Designing a nanobody against an EthD family reductase

The starting design is a nanobody that sits against an EthD family reductase from Actinomadura, touching it mainly through two of its binding loops, CDR1 and CDR3.

The target sequence: MPKRTILHVESGPAGPDVADEYNRWYDEVHIPEMLAIEGVVAARRYAPLDGDTYVAHYEIEGDPKDVMKRLQDAARDGTMHLSDTARKDPPARMLLMELVAERDAASG

The starting nanobody: QLQLVESGGGLVQAGGSMRLSCAASGTYLIIDMGWHRQAPGKQRELVAKIDDDITDYDDSVKGRFTISRDNTKNTVYLQMNSLKVEDTAVYYCAARNFYNPGTLYWGQGTQVTVSS

Backbone model:
Amino acid sequence: MPKRTILHVESGPAGPDVADEYNRWYDEVHIPEMLAIEGVVAARRYAPLDGDTYVAHYEIEGDPKDVMKRLQDAARDGTMHLSDTARKDPPARMLLMELVAERDAASG
Amino acid sequence: QLQLVESGGGLVQAGGSMRLSCAASGTYLIIDMGWHRQAPGKQRELVAKIDDDITDYDDSVKGRFTISRDNTKNTVYLQMNSLKVEDTAVYYCAARNFYNPGTLYWGQGTQVTVSS
């Protein structure tokens, strides 16, 4: 079976006064830029129900090492743009994760 | 998160050569990497930086030091030739993450001592 890999990214707005601008940048600029990278095939973003940390999950197809290299190249060469409305502290947290188990609730 | 570990420092005679390495680990999107140094009683100063394939050097090391990166971009090197006593310092690897470009992440530093 093909492996399911997720790039998990935690971030948030620099403060509540820029939250709308941060979310517009994320949804309208950053996610499209991420999805343009070969092997990044879907994005889901979650707002916090408590606290101020948003989470993006990017679905990765292919060798995660190759996809991360393409993302690294795009970040470095200026084809991806960061908004100054994104908070700096705590730093964005990134985790590369592989699906190891999946269960559905029982259905009749 | 992003962790930087330097290696390769030590004692060398003036006129000699030394190669420093910096390995980056963790999940990250690095936009640039560089080397800084801090001599006793002095402020930390930029020595060399690599941004994409564009390099920048302090005037005091031009022609003597070369910064390079391997194809995986997880390691940078500083080749130091024709070393002088005034190059004696703690050398620090530094990097910027795409998501935090205003913040430098630092390694722990490696001592380079150039004896006459």

Structures and binding changes alike come from a prediction model's assessment of each interface, not from measurement. Numbering runs sequentially along each chain rather than following an antibody scheme, and residues belong to the binder unless marked as the target's.

In CDR1, T27 and L29 lie on a largely hydrophobic patch that includes target M68, L71, A75 and M94. In CDR3, F98 rests against target H30, M80 and L82, while Y99 touches target V9, A92 and M94 and hydrogen bonds to target H30. N100 reaches the target loop carrying K88 and P91. This design is the first running best, and each variant is built on the running best of the moment.

The first variant, Y99Q/Y105K, is expected to be a far weaker binder. The model cannot place it with confidence, so only the old contacts offer clues. Y105 merely grazes target P91, whereas Y99 supplies both ring packing and a hydrogen bond. Losing that ring is the likelier cause, since glutamine can hydrogen bond but offers little hydrophobic surface.

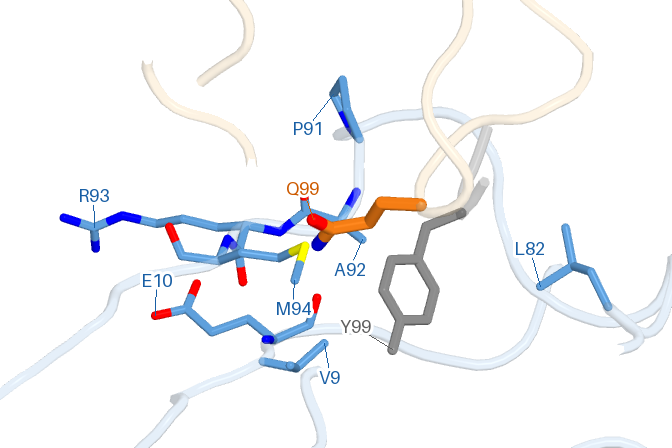
Y99Q is laid onto the earlier pose, with the old side chain gray, the new one orange and target residues, including V9, A92 and M94, blue. In every panel, a dashed line is a polar contact in that particular model; the text goes by what most predictions agree on, which may be fewer bonds.

L29D/D51W/Y105A brings a large predicted loss and has no reliable pose. D51 in CDR2 only brushes target R76, and Y105 is similarly peripheral, but L29 sits against target L71, A75 and M94. Aspartate there would have to shed water for nonpolar neighbors, a plausible source of the damage.

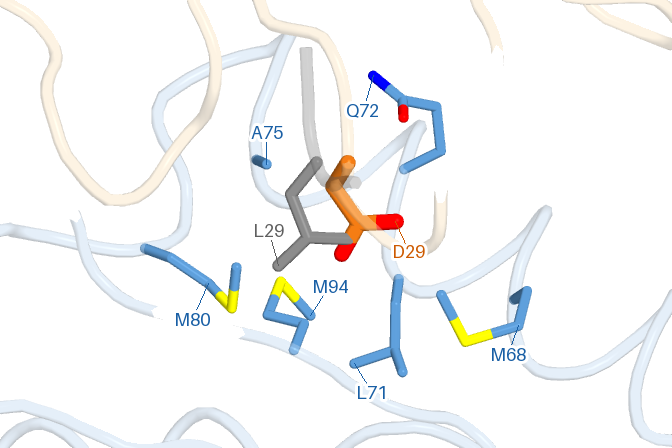
L29D is shown on the earlier pose beside target L71, A75 and M94.

With Y28R/F98R, the design falls far behind in the prediction, and its placement becomes uncertain. Y28 has only glancing contacts, while F98 lies among target H30, A75, M80, H81 and L82. A charged arginine is probably a poor substitute for a ring in that setting.

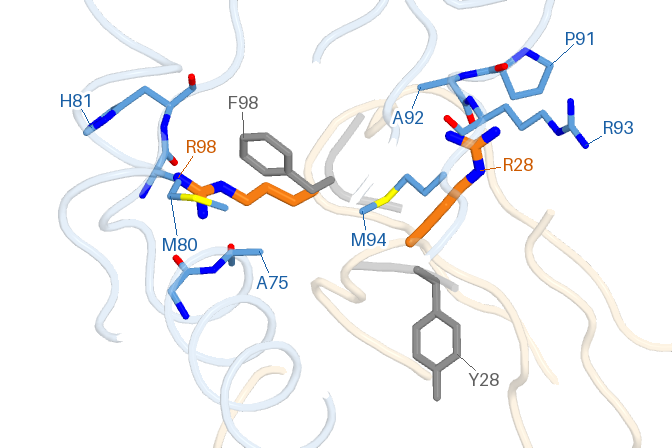
F98R and Y28R are overlaid on the earlier pose with target A75, M80, R93 and M94.

Y28Q/I31Y leaves predicted binding about the same. The pose shifts, letting Q28 touch target M94 and L95 and form a backbone hydrogen bond with the former. Position 31 trades target A75 for R76, while L29 loses target L71. Gains and losses may cancel, and the starting design remains the running best.

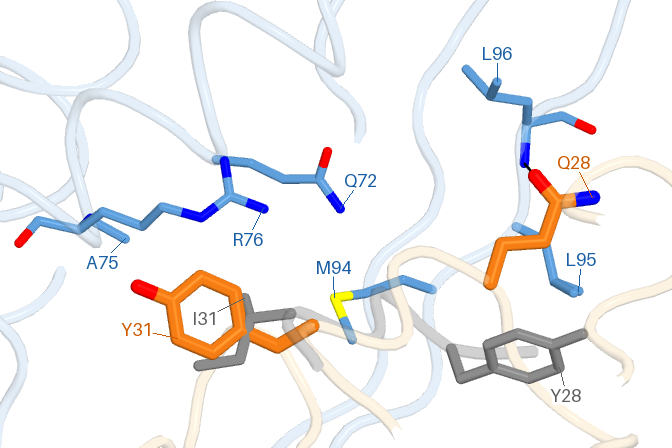
Y28Q and I31Y appear near target R76, M94 and L95, with the old binder laid onto the new pose.

L29I/N97G comes out level in the prediction and is not kept. Isoleucine preserves the hydrophobic contact with target L71 and M94, exchanging target A75 for Q72. Neither asparagine nor glycine at 97 touches the target consistently, so the interface chemistry changes little.

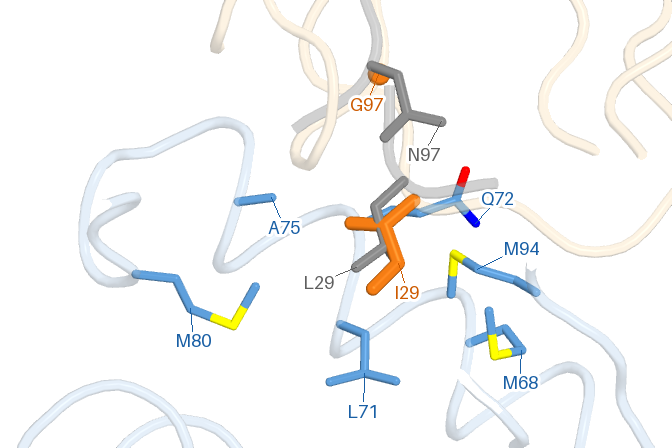
L29I and N97G are shown with target L71, Q72 and M94.

L29F/N97L is predicted to boost binding. F29 spreads its larger ring over target M68, Q72 and M94, and L97 gains a contact with the nonpolar ring of target P91. The pose shifts too: T27 now hydrogen bonds to target R93 and pairs backbones with target M94, and Y28 meets target P91, although I30 loses its backbone bond to target Q72. Better hydrophobic fit is a reasonable explanation, but neither change can be credited alone. Both enter the running best.

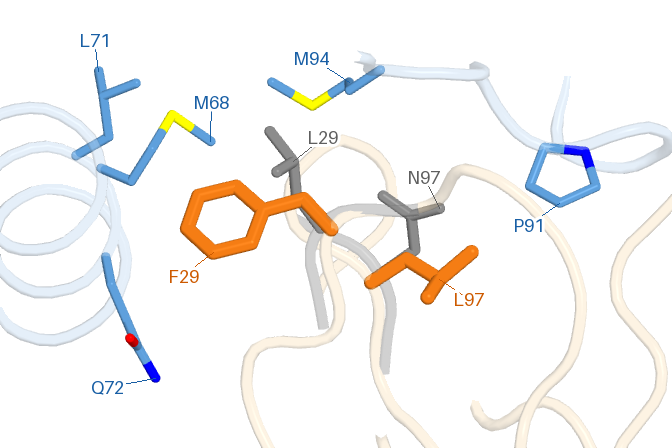
L29F and N97L appear with target M68, Q72, P91 and M94, with the old binder laid onto the new pose.

D51E/Y99R is predicted to diminish binding sharply, leaving no trustworthy pose. In the running best, D51 forms a salt bridge with target R76, which glutamate could in principle preserve. Suspicion falls more on Y99R, which puts a charge where the ring lay against target V9, L82, A92 and M94.

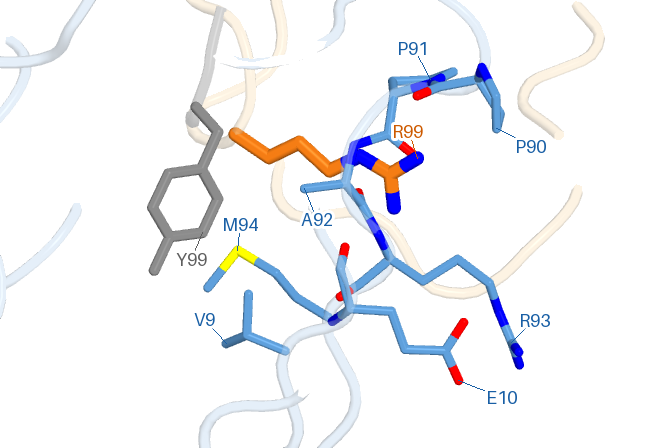
Y99R is laid onto the earlier pose near target V9, A92 and M94.

For F98E/Y105E, the result is a large predicted loss with no dependable placement. F98 had been touching target L71, A75, M80 and M94, while Y105 had come to rest on target P91 and hydrogen bond to the backbone of target K88. Both changes replace aromatic packing with negative charge, and either could be costly.

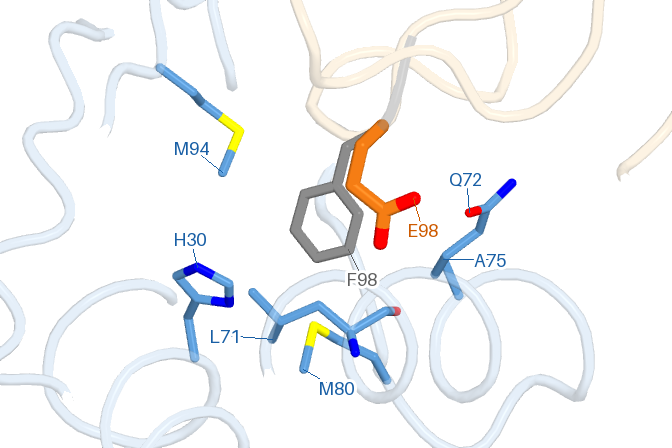
F98E is shown on the earlier pose among target L71, A75, M80 and M94.

T27R/N100Q comes out ahead in the prediction and becomes the running best. Q100, one carbon longer than asparagine, keeps the contact with target K88, adds target P91 and hydrogen bonds to the backbone of target R87. R27 retains the backbone pairing with target M94 and the contact with target L95, but replaces a hydrogen bond to target R93 with a close approach of like charges. The extra reach at 100 looks the more helpful part, though this variant does not isolate it.

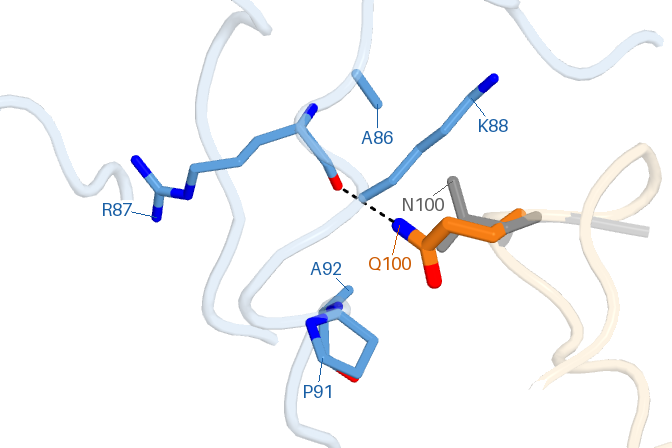
N100Q is shown beside target R87, K88 and P91.

R27Y/D52Y makes no appreciable difference to predicted binding and is set aside. Y27 lies against target R93 without the charge conflict and keeps the backbone pairing. At 52, both a salt bridge to target K69 and an unfavorable approach to target D73 give way to packing against target K69 and Q72. These exchanges may simply balance.

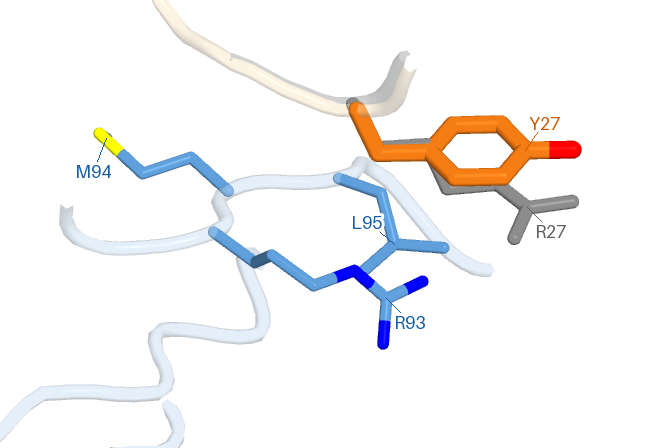
R27Y is shown with target R93, M94 and L95.

R27I/Q100W is expected to be a much weaker binder. I27 keeps the contacts with target M94 and L95. W100 still bonds to the backbone of target R87 and touches target K88, gaining target S83 and A86 while losing P91. Tryptophan may be too bulky for this loop, but the contacts do not explain so large a drop.

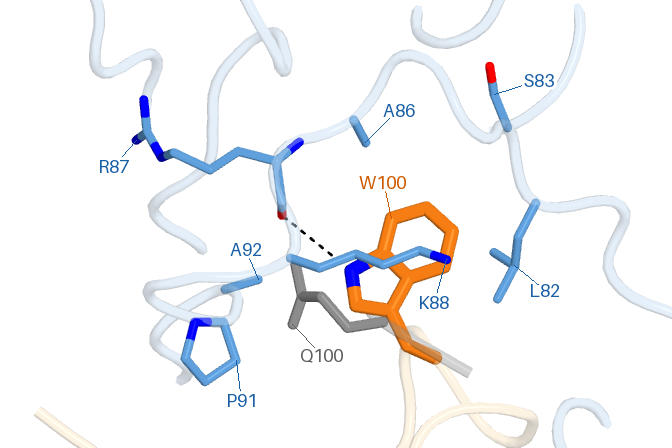
Q100W is shown near target S83, A86, R87 and K88.

A large predicted loss follows Y28L/Y99K/Q100N, for which the model finds no convincing pose. The changes remove the Y28 ring from target P91, A92 and R93, shorten residue 100, and put lysine where Y99 met target V9, W25 and H30. Burying that charge is probably unfavorable, though all three may contribute.

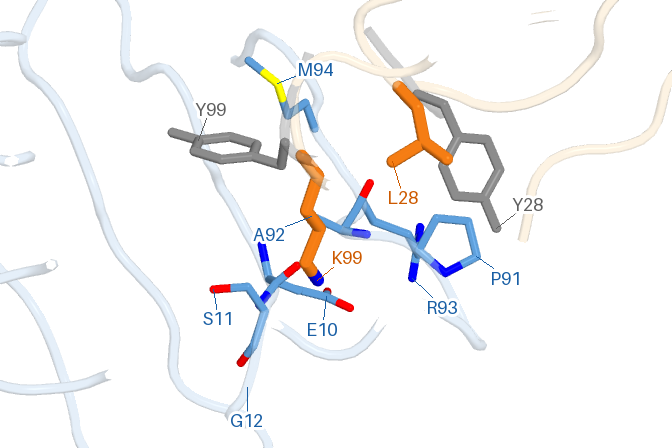
Y99K and Y28L are overlaid on the earlier pose with target P91, A92, R93 and M94.

D32E/D51Y/D52G gives a predicted gain, and all three changes are carried forward. Y51 gives up the salt bridge to target R76, instead lying along target Q72 and R76 and hydrogen bonding to their backbones. G52 drops both the attraction to target K69 and the repulsion from target D73, and residue 32 has no consistent contact before or after. Tyrosine's mix of packing and hydrogen bonding may suit this helix better than charge pairing does.

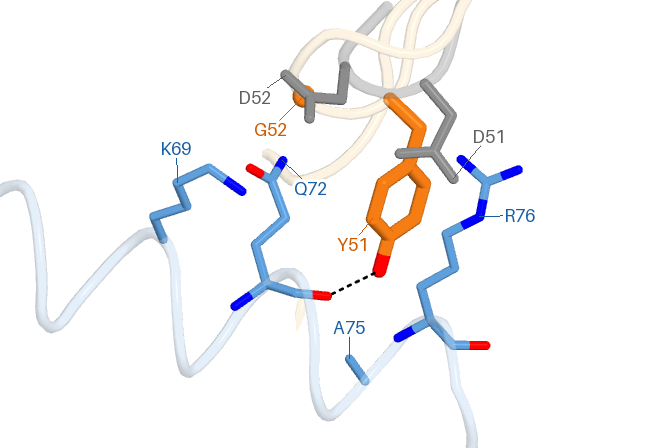
D51Y and D52G are shown with target K69, Q72 and R76.

Y28F/I31F lands far behind in the prediction. F28 touches target P91, A92 and R93 just as tyrosine did, and F31 keeps the packing and backbone hydrogen bond to target Q72. Elsewhere, F29 loses target L71 and F98 gains target H30. These small differences do not account for the size of the loss.

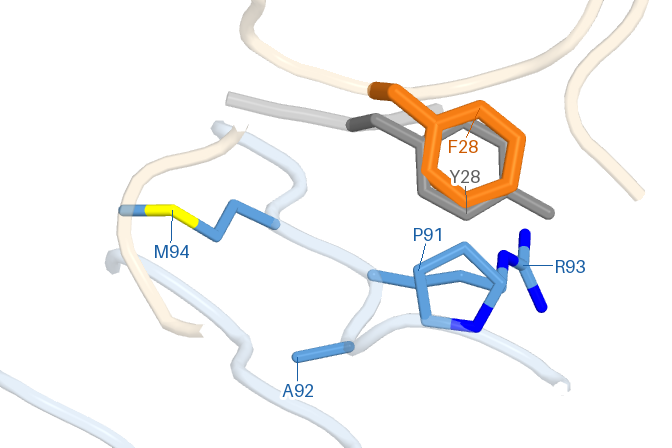
Y28F is shown against target P91, A92 and R93.

I31F/I54D is expected to be a weaker binder. F31 extends onto target A75 and R76, but Y51 loses its packing against target Q72 and its hydrogen bonds to the helix backbone. D54 hardly reaches target R76, where isoleucine had packed, despite its complementary charge. The larger residue at 31 may crowd Y51, or I54 may have been helping to hold CDR2 in place.

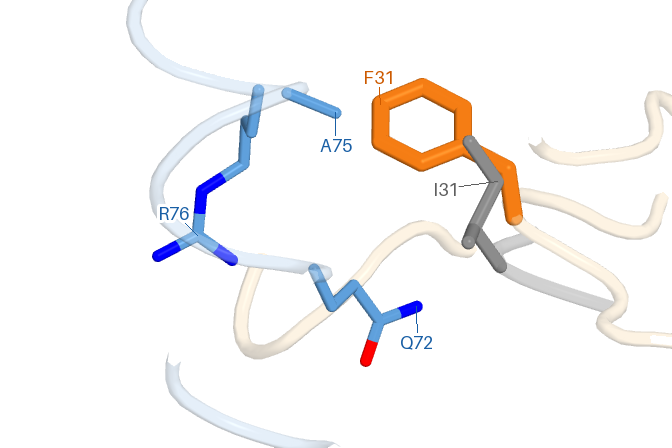
I31F is shown beside target Q72, A75 and R76.

R27T/Y51D/Q100N, which restores three starting residues, is predicted to diminish binding. T27 regains its hydrogen bond to target R93. D51 recovers the salt bridge with target R76 and bonds to target Q72, but tyrosine's bonds to the helix backbone are gone, and N100 no longer reaches target P91. The result supports R27, Y51 and Q100 as a group without ranking them.

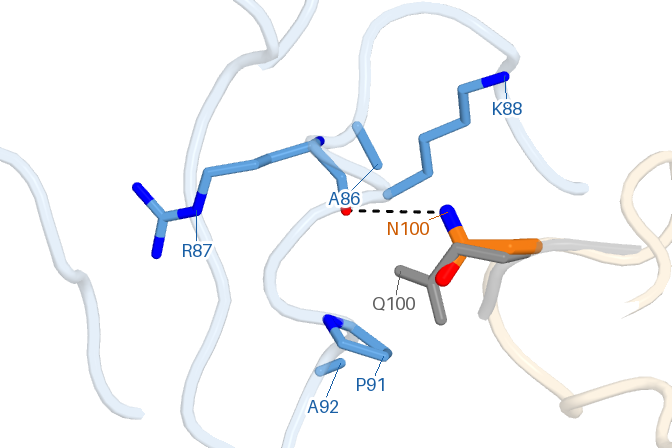
Q100N is shown with target R87, K88 and P91.

I54R/P101A comes out behind in the prediction. R54 still touches target R76 but brings a positive charge next to it, and A101 loses the contact that proline made with target L82. Repulsion, lost packing or a more flexible CDR3 could each outweigh the hydrogen bonding that Y51 and Q100 gain.

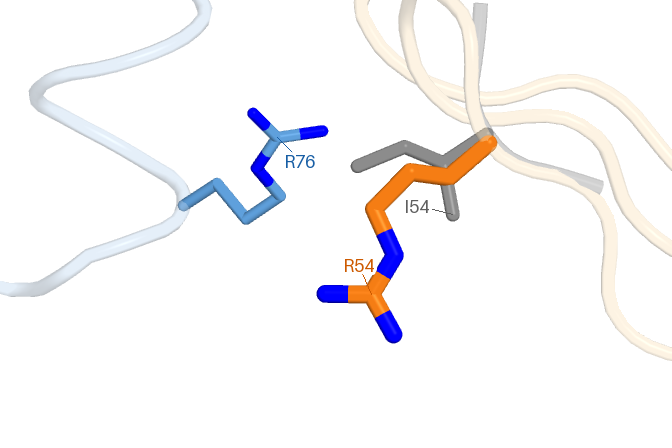
I54R is shown next to target R76.

I54M/Y99T produces a steep predicted loss, and the model cannot settle on a pose. Methionine is a fairly mild replacement for the isoleucine on target R76. Threonine is the stronger suspect: it has a hydroxyl, but is probably too short to fill tyrosine's place among target V9, W25, H30 and M94.

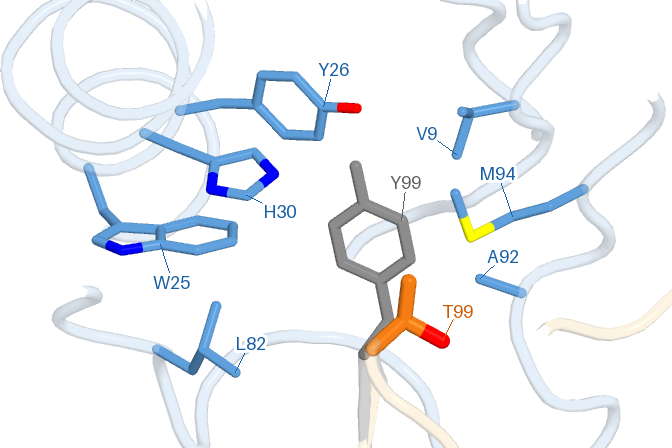
Y99T is laid onto the earlier pose among target V9, W25, H30 and M94.

Y99R/T103D is expected to bind far more weakly and has no reliable placement. T103 had rested against target K88, where an aspartate might seem welcome. Any such benefit appears to be overwhelmed by exchanging the Y99 ring for a charge in mostly nonpolar surroundings.

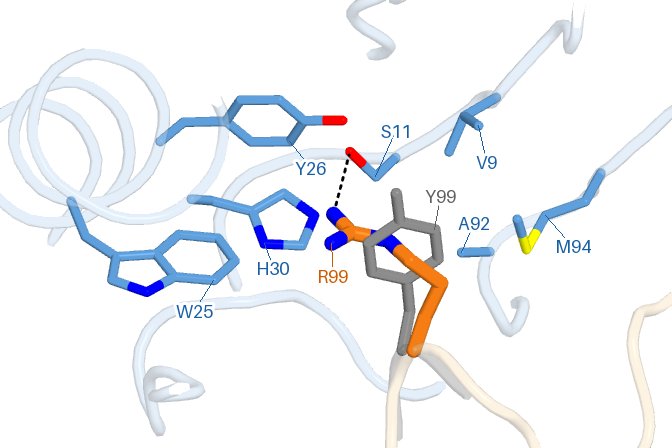
Y99R is shown on the earlier pose near target V9, W25, H30 and M94.

The best design overall is the running best reached with D32E/D51Y/D52G. It carries T27R/L29F/D32E/D51Y/D52G/N97L/N100Q, comes out far ahead of the start in the prediction, and has a confidently modelled interface.

Its sequence: QLQLVESGGGLVQAGGSMRLSCAASGRYFIIEMGWHRQAPGKQRELVAKIYGDITDYDDSVKGRFTISRDNTKNTVYLQMNSLKVEDTAVYYCAARLFYQPGTLYWGQGTQVTVSS

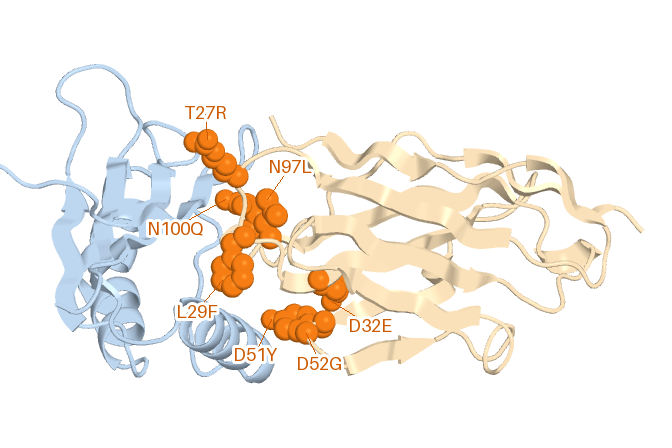
The whole final complex shows the target in pale blue and the binder in pale orange, with side chains that differ from the start as orange spheres.

Against this target, the predictions favor an aromatic core. Y99 sits among target V9, W25, A92 and M94 and hydrogen bonds to target H30, F98 covers target L71, A75, M80 and L82, and F29 lies on target M68, L71, Q72 and M94. Every variant that replaces F98 or Y99, or puts a charge at 29, suffers a large predicted loss, although each carries other changes too.

Around that core, the predictions favor side chains that combine packing with hydrogen bonds to the target backbone: tyrosine at 51 for the helix bearing target Q72 and R76, and glutamine at 100 and tyrosine at 105 for the loop bearing target R87 and K88. Nonpolar L97, I54 and P101 add packing on target P91, R76 and L82, respectively. Position 27 pairs with target M94 through its backbone and appears to accept either arginine or tyrosine.

The predictions argue against charged or small polar residues in the core and, less certainly, against tryptophan at 100, phenylalanine at 31 and either charge at 54. Y28 is safest left alone in the final pose, even though glutamine is tolerated there earlier. They also give little reason to chase salt bridges, since the best design gives up those to target K69 and R76 and relies on packing and hydrogen bonds.